A two-helix binder on a flavin-protein surface: a case study

The target is a pyridoxamine 5'-phosphate oxidase-related FMN-binding protein from the Patescibacteria group, and the sequence used here may be one domain of it. Every structure and every outcome described below is computed; nothing has been measured, so whether any of these designs really binds is unknown.

Target sequence: MAIDVQKLAKEILESNQYMTIGSAGKNGTAWVSPVVYAYDNDLNLYFVSHIRSKHCVNIGQNKSVAVAIFDSHQLIGDGVGLQIEGTAKRVTLLEIPEVSLTYFKRTYPYARATKSFNTGLKKLLNENTYRLYKIAPSKIWMNDPNSIIDERIEINKEYLRP

The binder is a small protein of 73 residues, rich in charge, with a long acidic stretch close to its C-terminal end.

Starting design: MSKKKRDLYIKFLSIILKDVEDPKIKEEIQNLIDDIKNKDLDKSEVQERIVKIMKMVLDDEDDDDDDDDDLFR

Folding the sequences together gives this model.
Amino acid sequence: MAIDVQKLAKEILESNQYMTIGSAGKNGTAWVSPVVYAYDNDLNLYFVSHIRSKHCVNIGQNKSVAVAIFDSHQLIGDGVGLQIEGTAKRVTLLEIPEVSLTYFKRTYPYARATKSFNTGLKKLLNENTYRLYKIAPSKIWMNDPNSIIDERIEINKEYLRP
Amino acid sequence: MSKKKRDLYIKFLSIILKDVEDPKIKEEIQNLIDDIKNKDLDKSEVQERIVKIMKMVLDDEDDDDDDDDDLFR
């Protein structure tokens, strides 16, 4: 029987802690940034970064981003991962109650305990250091594990919802 | 305001309440939780009071937190 690609895509999303963001500024110079992610039922991705990081500067100039999520310890030849197209922006103050609950209360597969929700929130509310960001996905792709060539299969995000 | 949104705000505020030490801020948080439960507040009033509470948390800040590695990586 063929491998269920929808189930596998969901497992990749749930079992990883870092995503790699591809960003580019106004002139199109590419940059990649591994960051910790959380996600919601609409498959928006959330991360925290310093506002002057290169990917956050890029996002401020160009909202278009790409994302890879994968386990780098997979056997060579068996590797699968998610490739995501989307747009990124800062989370507004009004969005923070919902987004901070999503980000800080996510059950991470390998996390040490989260230290303090208030400490994290205080640092986010410091306007000159760190912010929450949201990536809204437009398309989600996965390697086709049932193909021997390097084909991609588009994942319907409705099937990835819990 | 919908029940789902009300429950989300109560959950958010309850988490902050556990970690806040300033009694003035604790009182403001508890009063908002009680008002959300017991009054029919409109969404904009709840949002304005949440923003006020979050700004009070900034003003009550203490720079002695040395253990923040999980937040940023």
């Amino acid at each position: 029987m063929a491998i269920d690609v929808q189930k596998l895509a969901k497992e990749i999303l749930e079992s990883n802690q870092y995503m790699t963001i591809g960003s580019a500024g106004k002139n199109g110079t590419a940059w990649v940034s591994p960051v910790v992610y959380a996600y919601d039922n609409d498959l928006n991705l959330y991360f925290v970064s310093h506002i002057r990081s290169k990917h956050c500067v890029n996002i401020g100039q160009n909202k278009s981003v790409a994302v890879a999520i994968f386990d780098s310890h997979q056997l060579i030849g068996d590797g699968v991962g998610l490739q995501i197209e989307g747009t990124a922006k800062r989370v507004t103050l009004l969005e923070i109650p919902e987004v901070s609950l999503t980000y800080f209360k996510r059950t991470y597969p390998y996390a040490r305990a989260t230290k303090s929700f208030n400490t994290g929130l205080k640092k986010l509310l410091n306007e000159n250091t760190y912010r929450l960001y949201k990536i809204a996905p437009s398309k989600i792709w996965m390697n086709d594990p049932n193909s021997i060539i390097d084909e991609r299969i588009e994942i319907n995000k409705e099937y990835l919802r819990p | 305001m919908s029940k789902k949104k009300r429950d989300l705000y109560i959950k958010f505020l309850s988490i902050i309440l556990k970690d806040v030490e300033d009694p003035k801020i604790k009182e403001e948080i508890q009063n908002l939780i009680d008002d959300i439960k017991n009054k029919d507040l409109d969404k904009s009033e709840v949002q304005e009071r949440i923003v006020k509470i979050m700004k009070m948390v900034l003003d009550d800040e203490d720079d002695d937190d040395d253990d923040d590695d999980d937040l940023f990586r």

In the modelled complex, two binder helices, helix 1 and helix 3, lie across two target helices. One target helix offers Leu93, Leu94, Ile96, Pro97, Glu98 and Leu101; the other offers Phe117, Asn118, Leu121 and Leu125. From helix 1 of the binder, Leu8 sits against Pro97, Glu98 and Leu101, Phe12 against Pro97, Leu101 and Leu121, Ile15 against Phe117, and Ile16 against Leu121. Lys5 forms a salt bridge with Glu98. From helix 3, Gln47 and Val51 cover Leu94, Met54 reaches Leu93, Ile96 and Leu125, and Leu58 also meets Leu125. The surface is thus mostly greasy, with charged residues around it. In each round, one or more mutations are made to the working design, the best so far, and the result is compared with it.

The first round is phenylalanine 12 to tyrosine, in the middle of binder helix 1. It ranks far worse than the working design, which stays unchanged. Phe12 fills a greasy site between the target's Pro97, Leu101 and Leu121. With tyrosine the model finds no placement it can trust, so no new contacts can be read. A likely reason is that the added hydroxyl is poorly suited to such nonpolar surroundings.

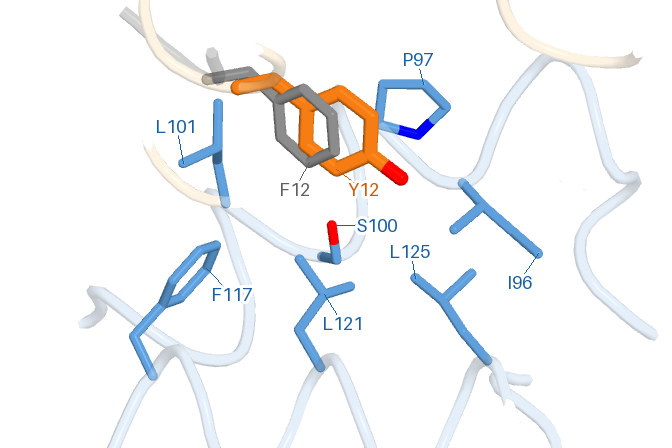
Phenylalanine 12 to tyrosine, with the old side chain in gray, the new one in orange, and target residues including Pro97, Leu101 and Leu121 in blue. Dashes in these pictures mark polar contacts in a single prediction; some don't hold up in repeat predictions, and the text doesn't count them.

Next comes leucine 8 to alanine, one turn earlier on helix 1. The mutation is predicted to be very harmful, and leucine stays. Leu8 rests on the target's Pro97, Glu98 and Leu101, while the alanine variant has no reliable pose. Alanine is much smaller, so it probably leaves too little nonpolar contact here.

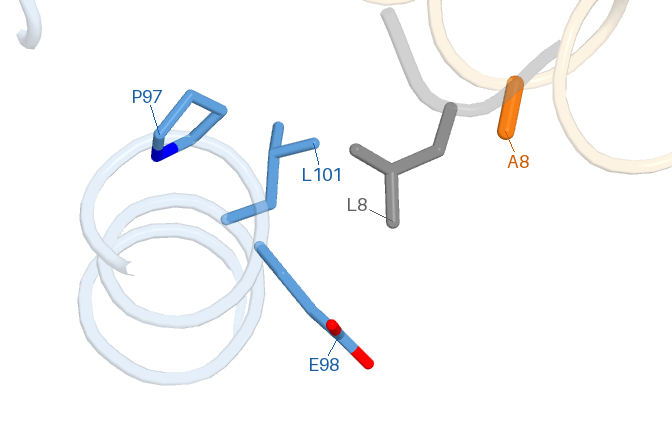
Leucine 8 to alanine, laid onto the earlier design's pose, near target residues Pro97, Glu98 and Leu101.

The third round takes glutamine 47 to phenylalanine, on helix 3. The variant ranks worse, though not by the widest margin, and is set aside. Gln47 lies against the target's Leu94, a contact that might seem to invite a larger greasy side chain. Yet the model is unsure where the phenylalanine variant sits, and the contacts do not explain why.

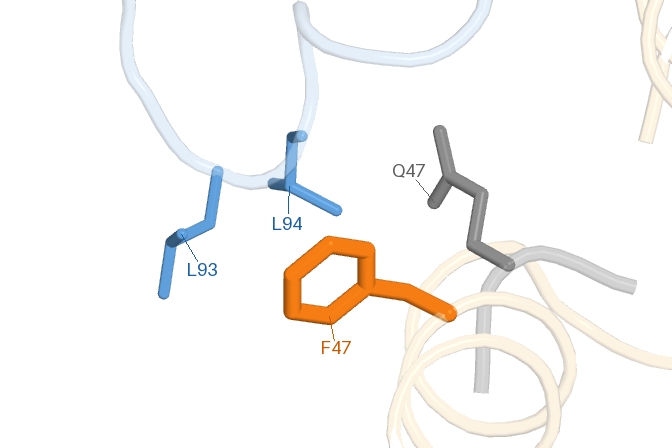
Glutamine 47 to phenylalanine, near target residues Leu93 and Leu94.

Position 12 returns with phenylalanine 12 to tryptophan. Predicted binding is about the same, so the working design keeps phenylalanine. Trp12 still covers the target's Pro97 and Leu101, gives up Leu121, and gains a hydrogen bond to Ser100. Tryptophan is large and aromatic, and its one polar group finds a partner here, which may be why it is tolerated where tyrosine is not.

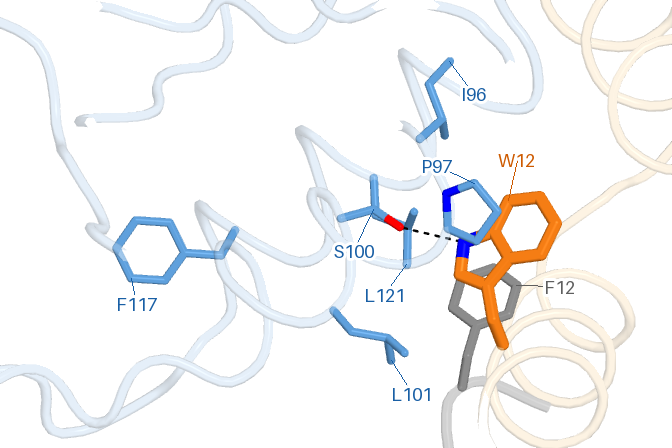
Phenylalanine 12 to tryptophan, among target residues Pro97, Ser100, Leu101 and Leu121.

Leucine 8 to phenylalanine is the fifth round. It ranks far worse, and leucine is retained. The original side chain touches Pro97, Glu98 and Leu101 of the target; the phenylalanine variant again lacks a dependable pose. Since alanine also fails here, the site may be sensitive to size in both directions, with phenylalanine too bulky for it.

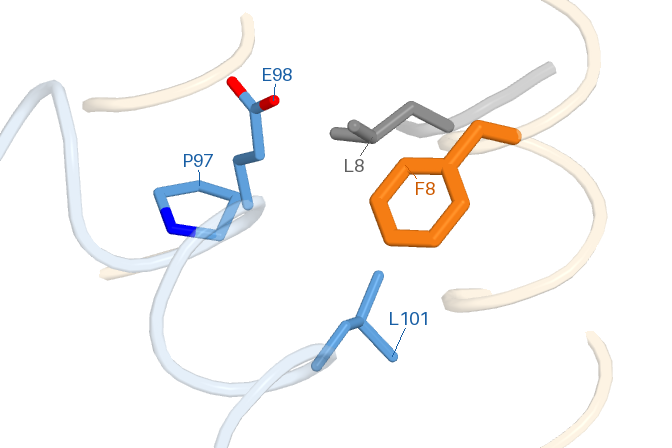
Leucine 8 to phenylalanine, laid onto the earlier design's pose, with target residues Pro97, Glu98 and Leu101.

Three mutations arrive together in the sixth round: leucine 8 to histidine and phenylalanine 12 to asparagine on helix 1, and valine 51 to threonine on helix 3. The combination is predicted to be very harmful, and none of it is kept. All three original side chains lie on nonpolar target residues, among them Pro97, Leu101, Leu93 and Leu94, and the variant's pose is uncertain throughout. Each replacement is more polar, which probably suits this surface badly, but the round cannot say which one matters most.

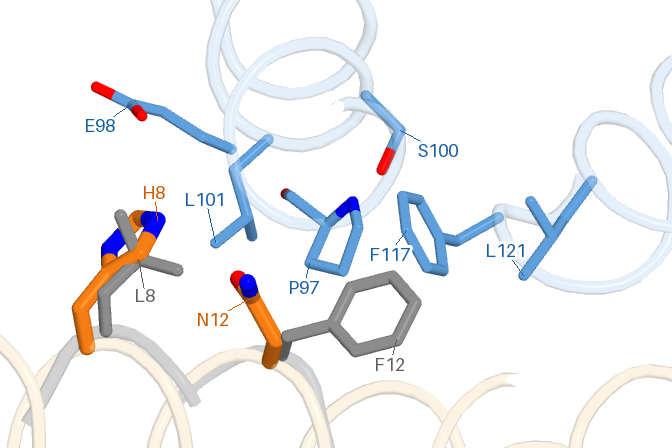
Leucine 8 to histidine and phenylalanine 12 to asparagine, laid onto the earlier design's pose, near target residues Pro97, Leu101 and Leu121.

Aspartate 65 to threonine alters the acidic loop after helix 3. The change looks harmless, ranking level with the working design, and is not carried forward. Neither side chain has a steady contact with the target. The modelled pose does shift, and Val51 loses its hold on the target's Leu93, but with no visible cost to the ranking.

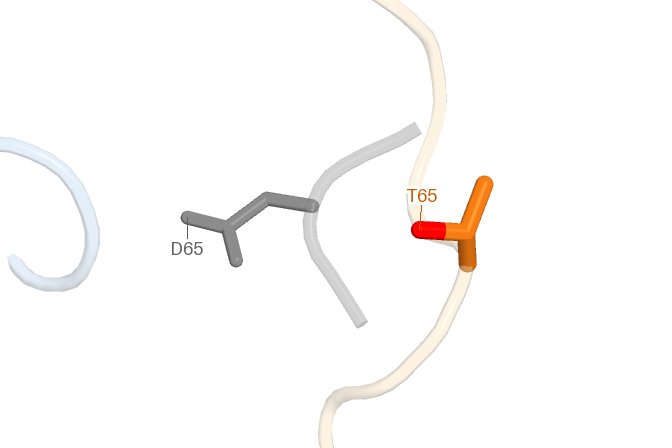
Aspartate 65 to threonine, with the old binder laid onto the new pose and no target residue close enough to be drawn.

The eighth round is leucine 58 to alanine, at the end of helix 3. This variant ranks far better and becomes the working design, so alanine 58 is carried forward. Ala58 still touches the target's Leu125, as Leu58 did, and its backbone now hydrogen-bonds to Asn126. The pose shifts, and the C-terminal tail engages: Leu71 makes a backbone hydrogen bond to Tyr103 and lies on Tyr108, while Phe72 meets Val48. The smaller side chain plausibly lets the two surfaces come closer.

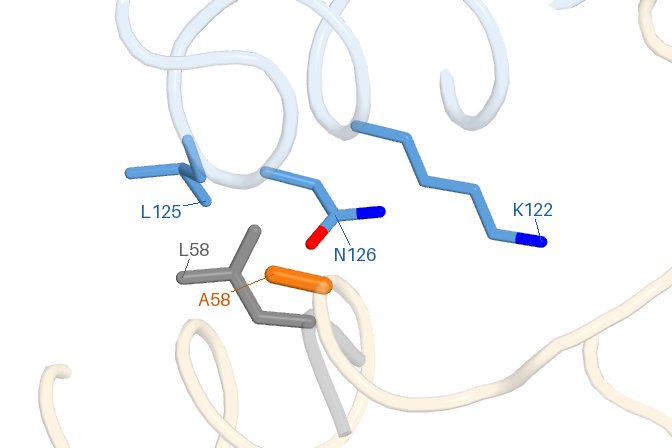
Leucine 58 to alanine, near target residues Lys122, Leu125 and Asn126.

Now tyrosine 9 to leucine, aspartate 19 to alanine and leucine 71 to phenylalanine are made together. The set ranks far worse and is dropped. In the working design Tyr9 covers the target's Pro97, Asp19 only brushes Ser116 and Asn118, and Leu71 holds Tyr103, Phe104 and Tyr108. None of these contacts can be followed into the variant, whose pose is unreliable. Blame cannot be divided among the three.

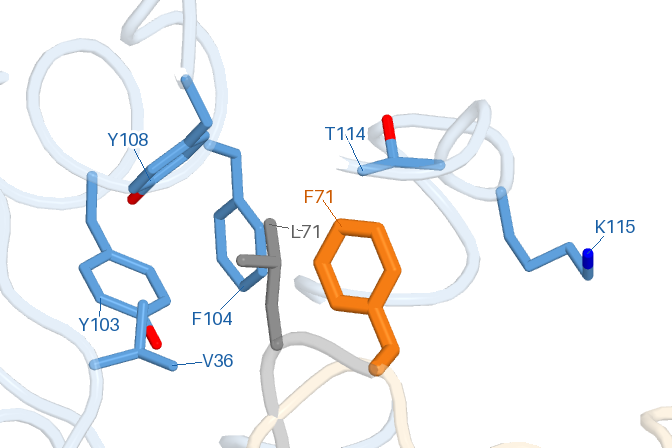
Leucine 71 to phenylalanine, laid onto the earlier design's pose, with target residues including Tyr103, Phe104 and Tyr108.

Valine 57 to glutamine, near the end of helix 3, is tried alone. Predicted binding is far weaker, and valine stays. Val57 lies against the target's Lys122, whereas Gln57 merely grazes Lys122 and Leu125. The tail suffers as well: Leu71 loses its backbone hydrogen bond to Tyr103 and its contacts with Tyr103 and Phe104. New contacts elsewhere, such as Ile50 on Pro97, do not make up for this. A polar side chain seems a poor replacement for a compact nonpolar one here.

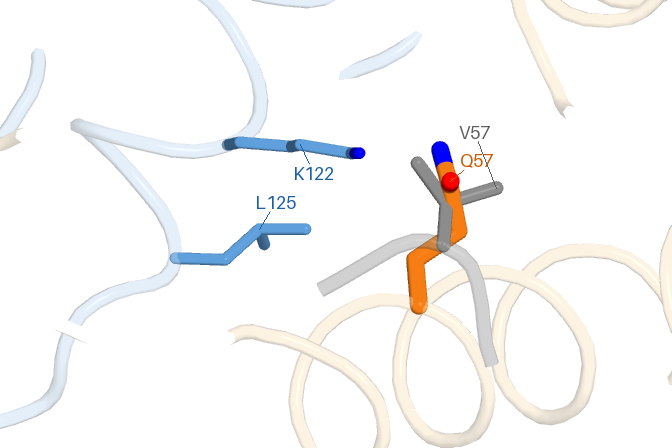
Valine 57 to glutamine, near target residues Lys122 and Leu125.

Round eleven changes helix 1 in three places: lysine 4 to arginine, lysine 11 to glutamate and isoleucine 15 to serine. Together they rank better, and all three join alanine 58 in the working design. Arg4 forms a salt bridge with the target's Glu98, where Lys4 had no steady contact. Glu11 keeps its place on Leu101 and adds a salt bridge with Lys105. Ser15 still touches Phe117 and hydrogen-bonds to Lys105. Charges that match the target's own probably help, though the gain belongs to the trio, not to any one member.

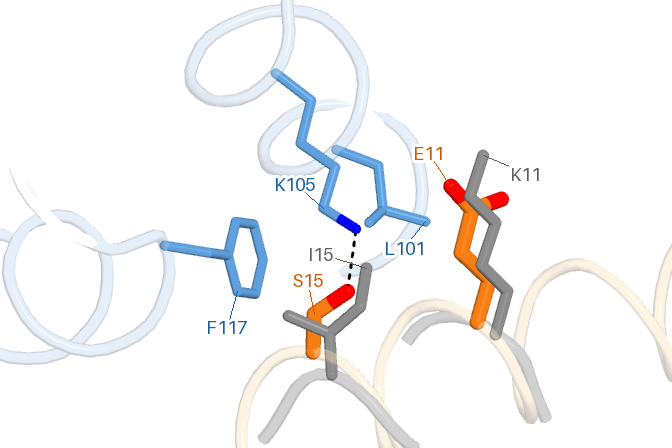
Lysine 11 to glutamate and isoleucine 15 to serine, near target residues Leu101, Lys105 and Phe117.

Leucine 8 to glutamate puts an acid at a position seen before. It is predicted to be very harmful, and the working design stands. Leu8 now sits on the target's Pro97 and Glu98. In the variant the binder adopts a different pose, in which Glu8 reaches Leu101 and forms a salt bridge with Lys105. One good charge pair does not rescue the design; repulsion from Glu98 may be what disfavors the original placement.

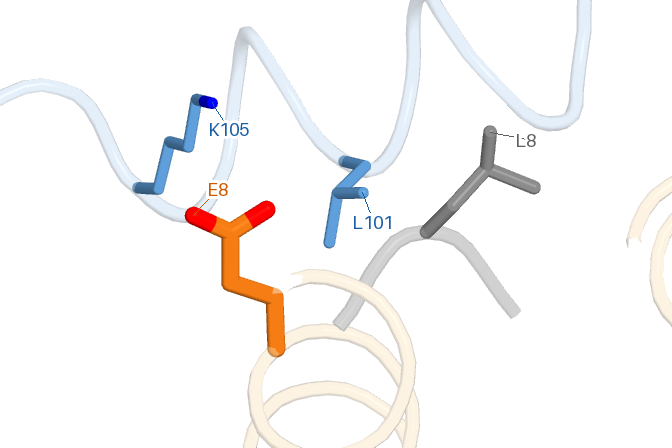
Leucine 8 to glutamate, with the old binder laid onto the new pose, near target residues Leu101 and Lys105.

The next round combines glutamate 11 to lysine, isoleucine 16 to leucine and alanine 58 to leucine. It ranks far worse, and all three are rejected. Lys11 keeps Leu101 but loses the salt bridge with the target's Lys105, as expected for two like charges. Leu16 only skims Leu121 and no longer meets Phe117. Leu58 keeps Leu125 without the backbone hydrogen bond to Asn126, and Leu71 releases Tyr103. The losses are spread across the interface, so no single mutation can be singled out.

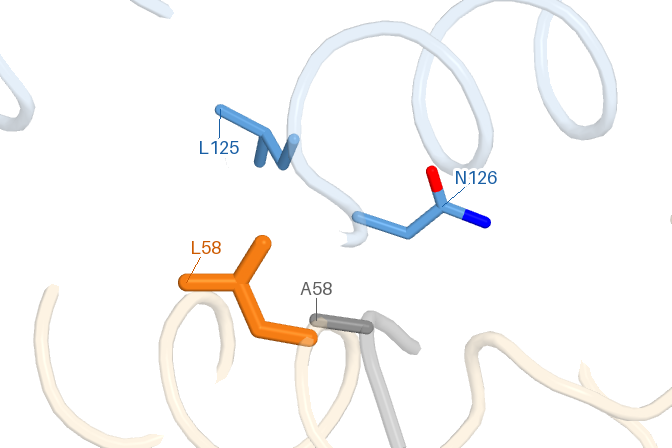
Alanine 58 to leucine, near target residues Leu125 and Asn126.

Glutamate 11 to tryptophan, serine 15 to phenylalanine and aspartate 64 to threonine follow as a group. Predicted binding is far weaker, and the group is discarded. Trp11 still covers the target's Leu101 but has no salt bridge with Lys105. Phe15 touches Leu101, Lys105 and Phe117, more residues than Ser15 did, but its hydrogen bond to Lys105 is gone. Asp64 had only a faint contact with Thr119. Extra aromatic surface apparently does not replace the lost polar pairing, although the three effects cannot be separated.

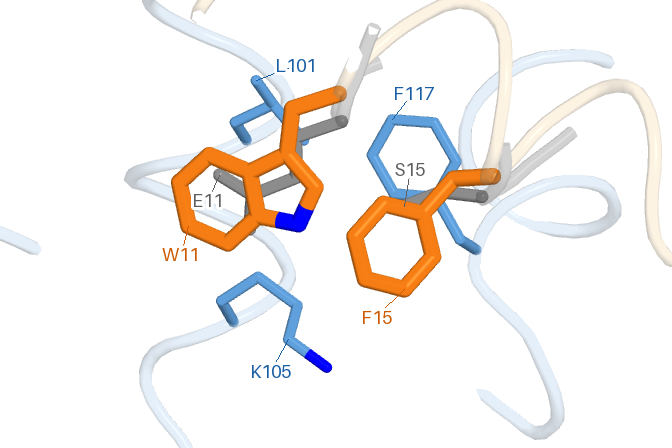
Glutamate 11 to tryptophan and serine 15 to phenylalanine, near target residues Leu101, Lys105 and Phe117.

Leucine 8 to lysine gives the position a positive charge. The variant ranks about level with the working design, which keeps leucine. Lys8 leaves the target's Pro97 but stays against Glu98, while Glu11 loses its salt bridge with Lys105. Attraction between lysine and the acidic Glu98 may offset what is lost, which would also fit the poor showing of glutamate here.

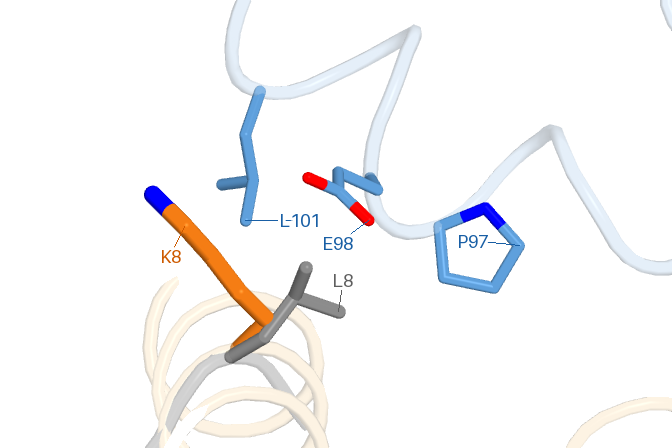
Leucine 8 to lysine, near target residues Pro97, Glu98 and Leu101.

Lysine 5 to asparagine comes next, near the start of helix 1. It makes no real difference to the ranking and is not adopted. In the working design Lys5 barely reaches the target's Glu98, and Asn5 has no steady contact at all. Arg4 already pairs with Glu98, so there is probably little left for position 5 to lose.

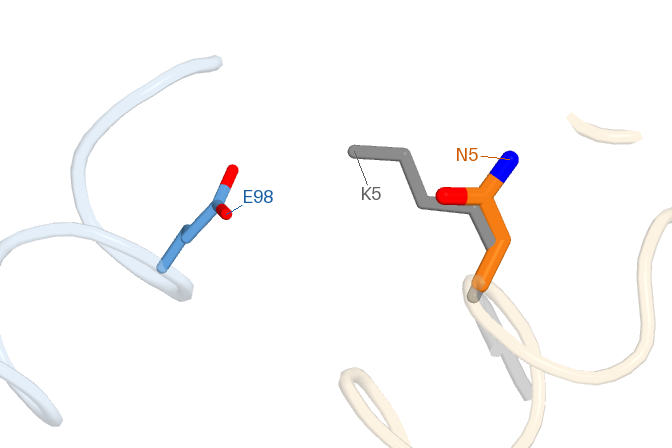
Lysine 5 to asparagine, near target residue Glu98.

In the acidic loop, aspartate 68 to asparagine is tested. The outcome is neutral, and aspartate remains. Asp68 has only a slight contact with the target's Lys115; in the variant, the backbone of Asn68 hydrogen-bonds to that lysine. A new hydrogen bond in the model therefore need not bring a better ranking.

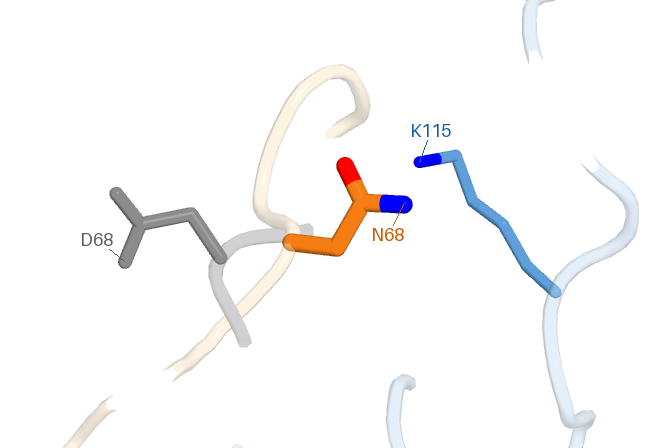
Aspartate 68 to asparagine, near target residue Lys115.

Glutamate 21 to glutamine lies in the loop after helix 1. Predicted binding is essentially unchanged, and glutamate is kept. Neither side chain has a steady contact with the target, so removing this charge has little to act on.

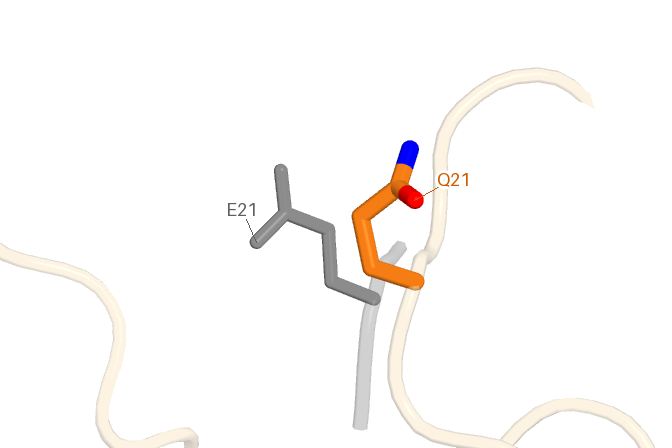
Glutamate 21 to glutamine, with no target residue close enough to be drawn.

The last round joins isoleucine 16 to leucine, valine 57 to serine and aspartate 70 to asparagine. The trio ranks far worse and is refused. Leu16 keeps the target's Leu121 but trades Phe117 for Asn118. Ser57 barely meets Lys122 and loses Leu125. Asn70 gives up the salt bridge that Asp70 makes with Arg112, and Leu71 loses Tyr103 and Tyr108. Serine at 57 behaves much like glutamine did, but here its share of the harm cannot be isolated.

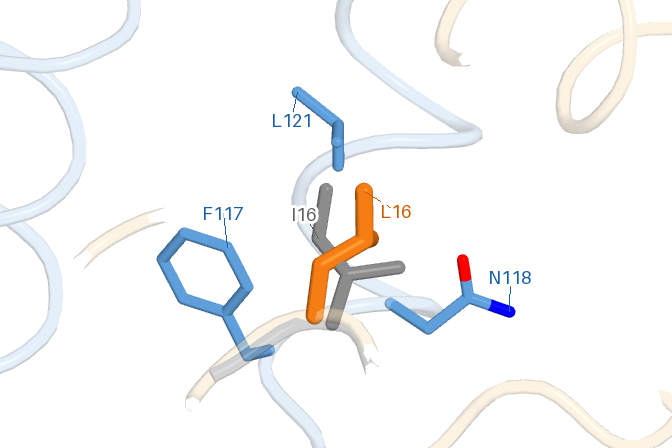
Isoleucine 16 to leucine, near target residues Phe117, Asn118 and Leu121.

The best design overall is therefore the one reached in round eleven, carrying arginine 4, glutamate 11, serine 15 and alanine 58. It ranks far better than the starting design, and its modelled interface is a confident one.

Final design: MSKRKRDLYIEFLSSILKDVEDPKIKEEIQNLIDDIKNKDLDKSEVQERIVKIMKMVADDEDDDDDDDDDLFR

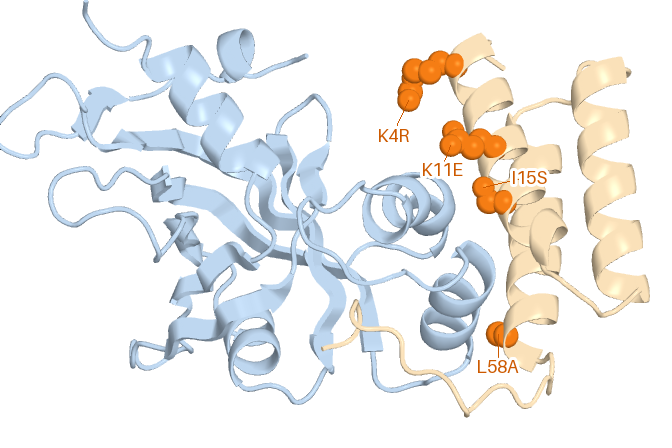
The whole final complex, with the target in pale blue, the binder in pale orange, and the side chains that differ from the start as orange spheres.

What does this target want from a binder? The predictions favor a nonpolar core with matched charges around it. At position 12, facing Pro97 and Leu101, they favor a large aromatic side chain: phenylalanine or tryptophan, but not tyrosine. Position 8, beside Pro97 and Glu98, accepts leucine or lysine; alanine, phenylalanine and glutamate all rank far worse.

On helix 3, position 57 calls for a compact nonpolar side chain such as valine against Lys122 and Leu125, and polar glutamine is costly. Position 58 favors small alanine over leucine, a preference seen most clearly when that change was made alone. At position 47, glutamine is preferred to phenylalanine.

Around the core, a positive charge at position 4 for Glu98, and an acid at 11 with serine at 15 for Lys105, look favorable, but only as a set. The salt bridge from position 11 can also vanish without a change in rank. Isoleucine at 16, aspartate at 70 and leucine at 71 are best left alone, although their replacements were tested only in company. Loop positions with little or no target contact, such as 21, 65 and 68, offer little to gain.

The things to avoid are polar groups without partners in the greasy center, negative charge beside Glu98, and bulk where the helices meet closely. New contacts alone are no guarantee of a better prediction.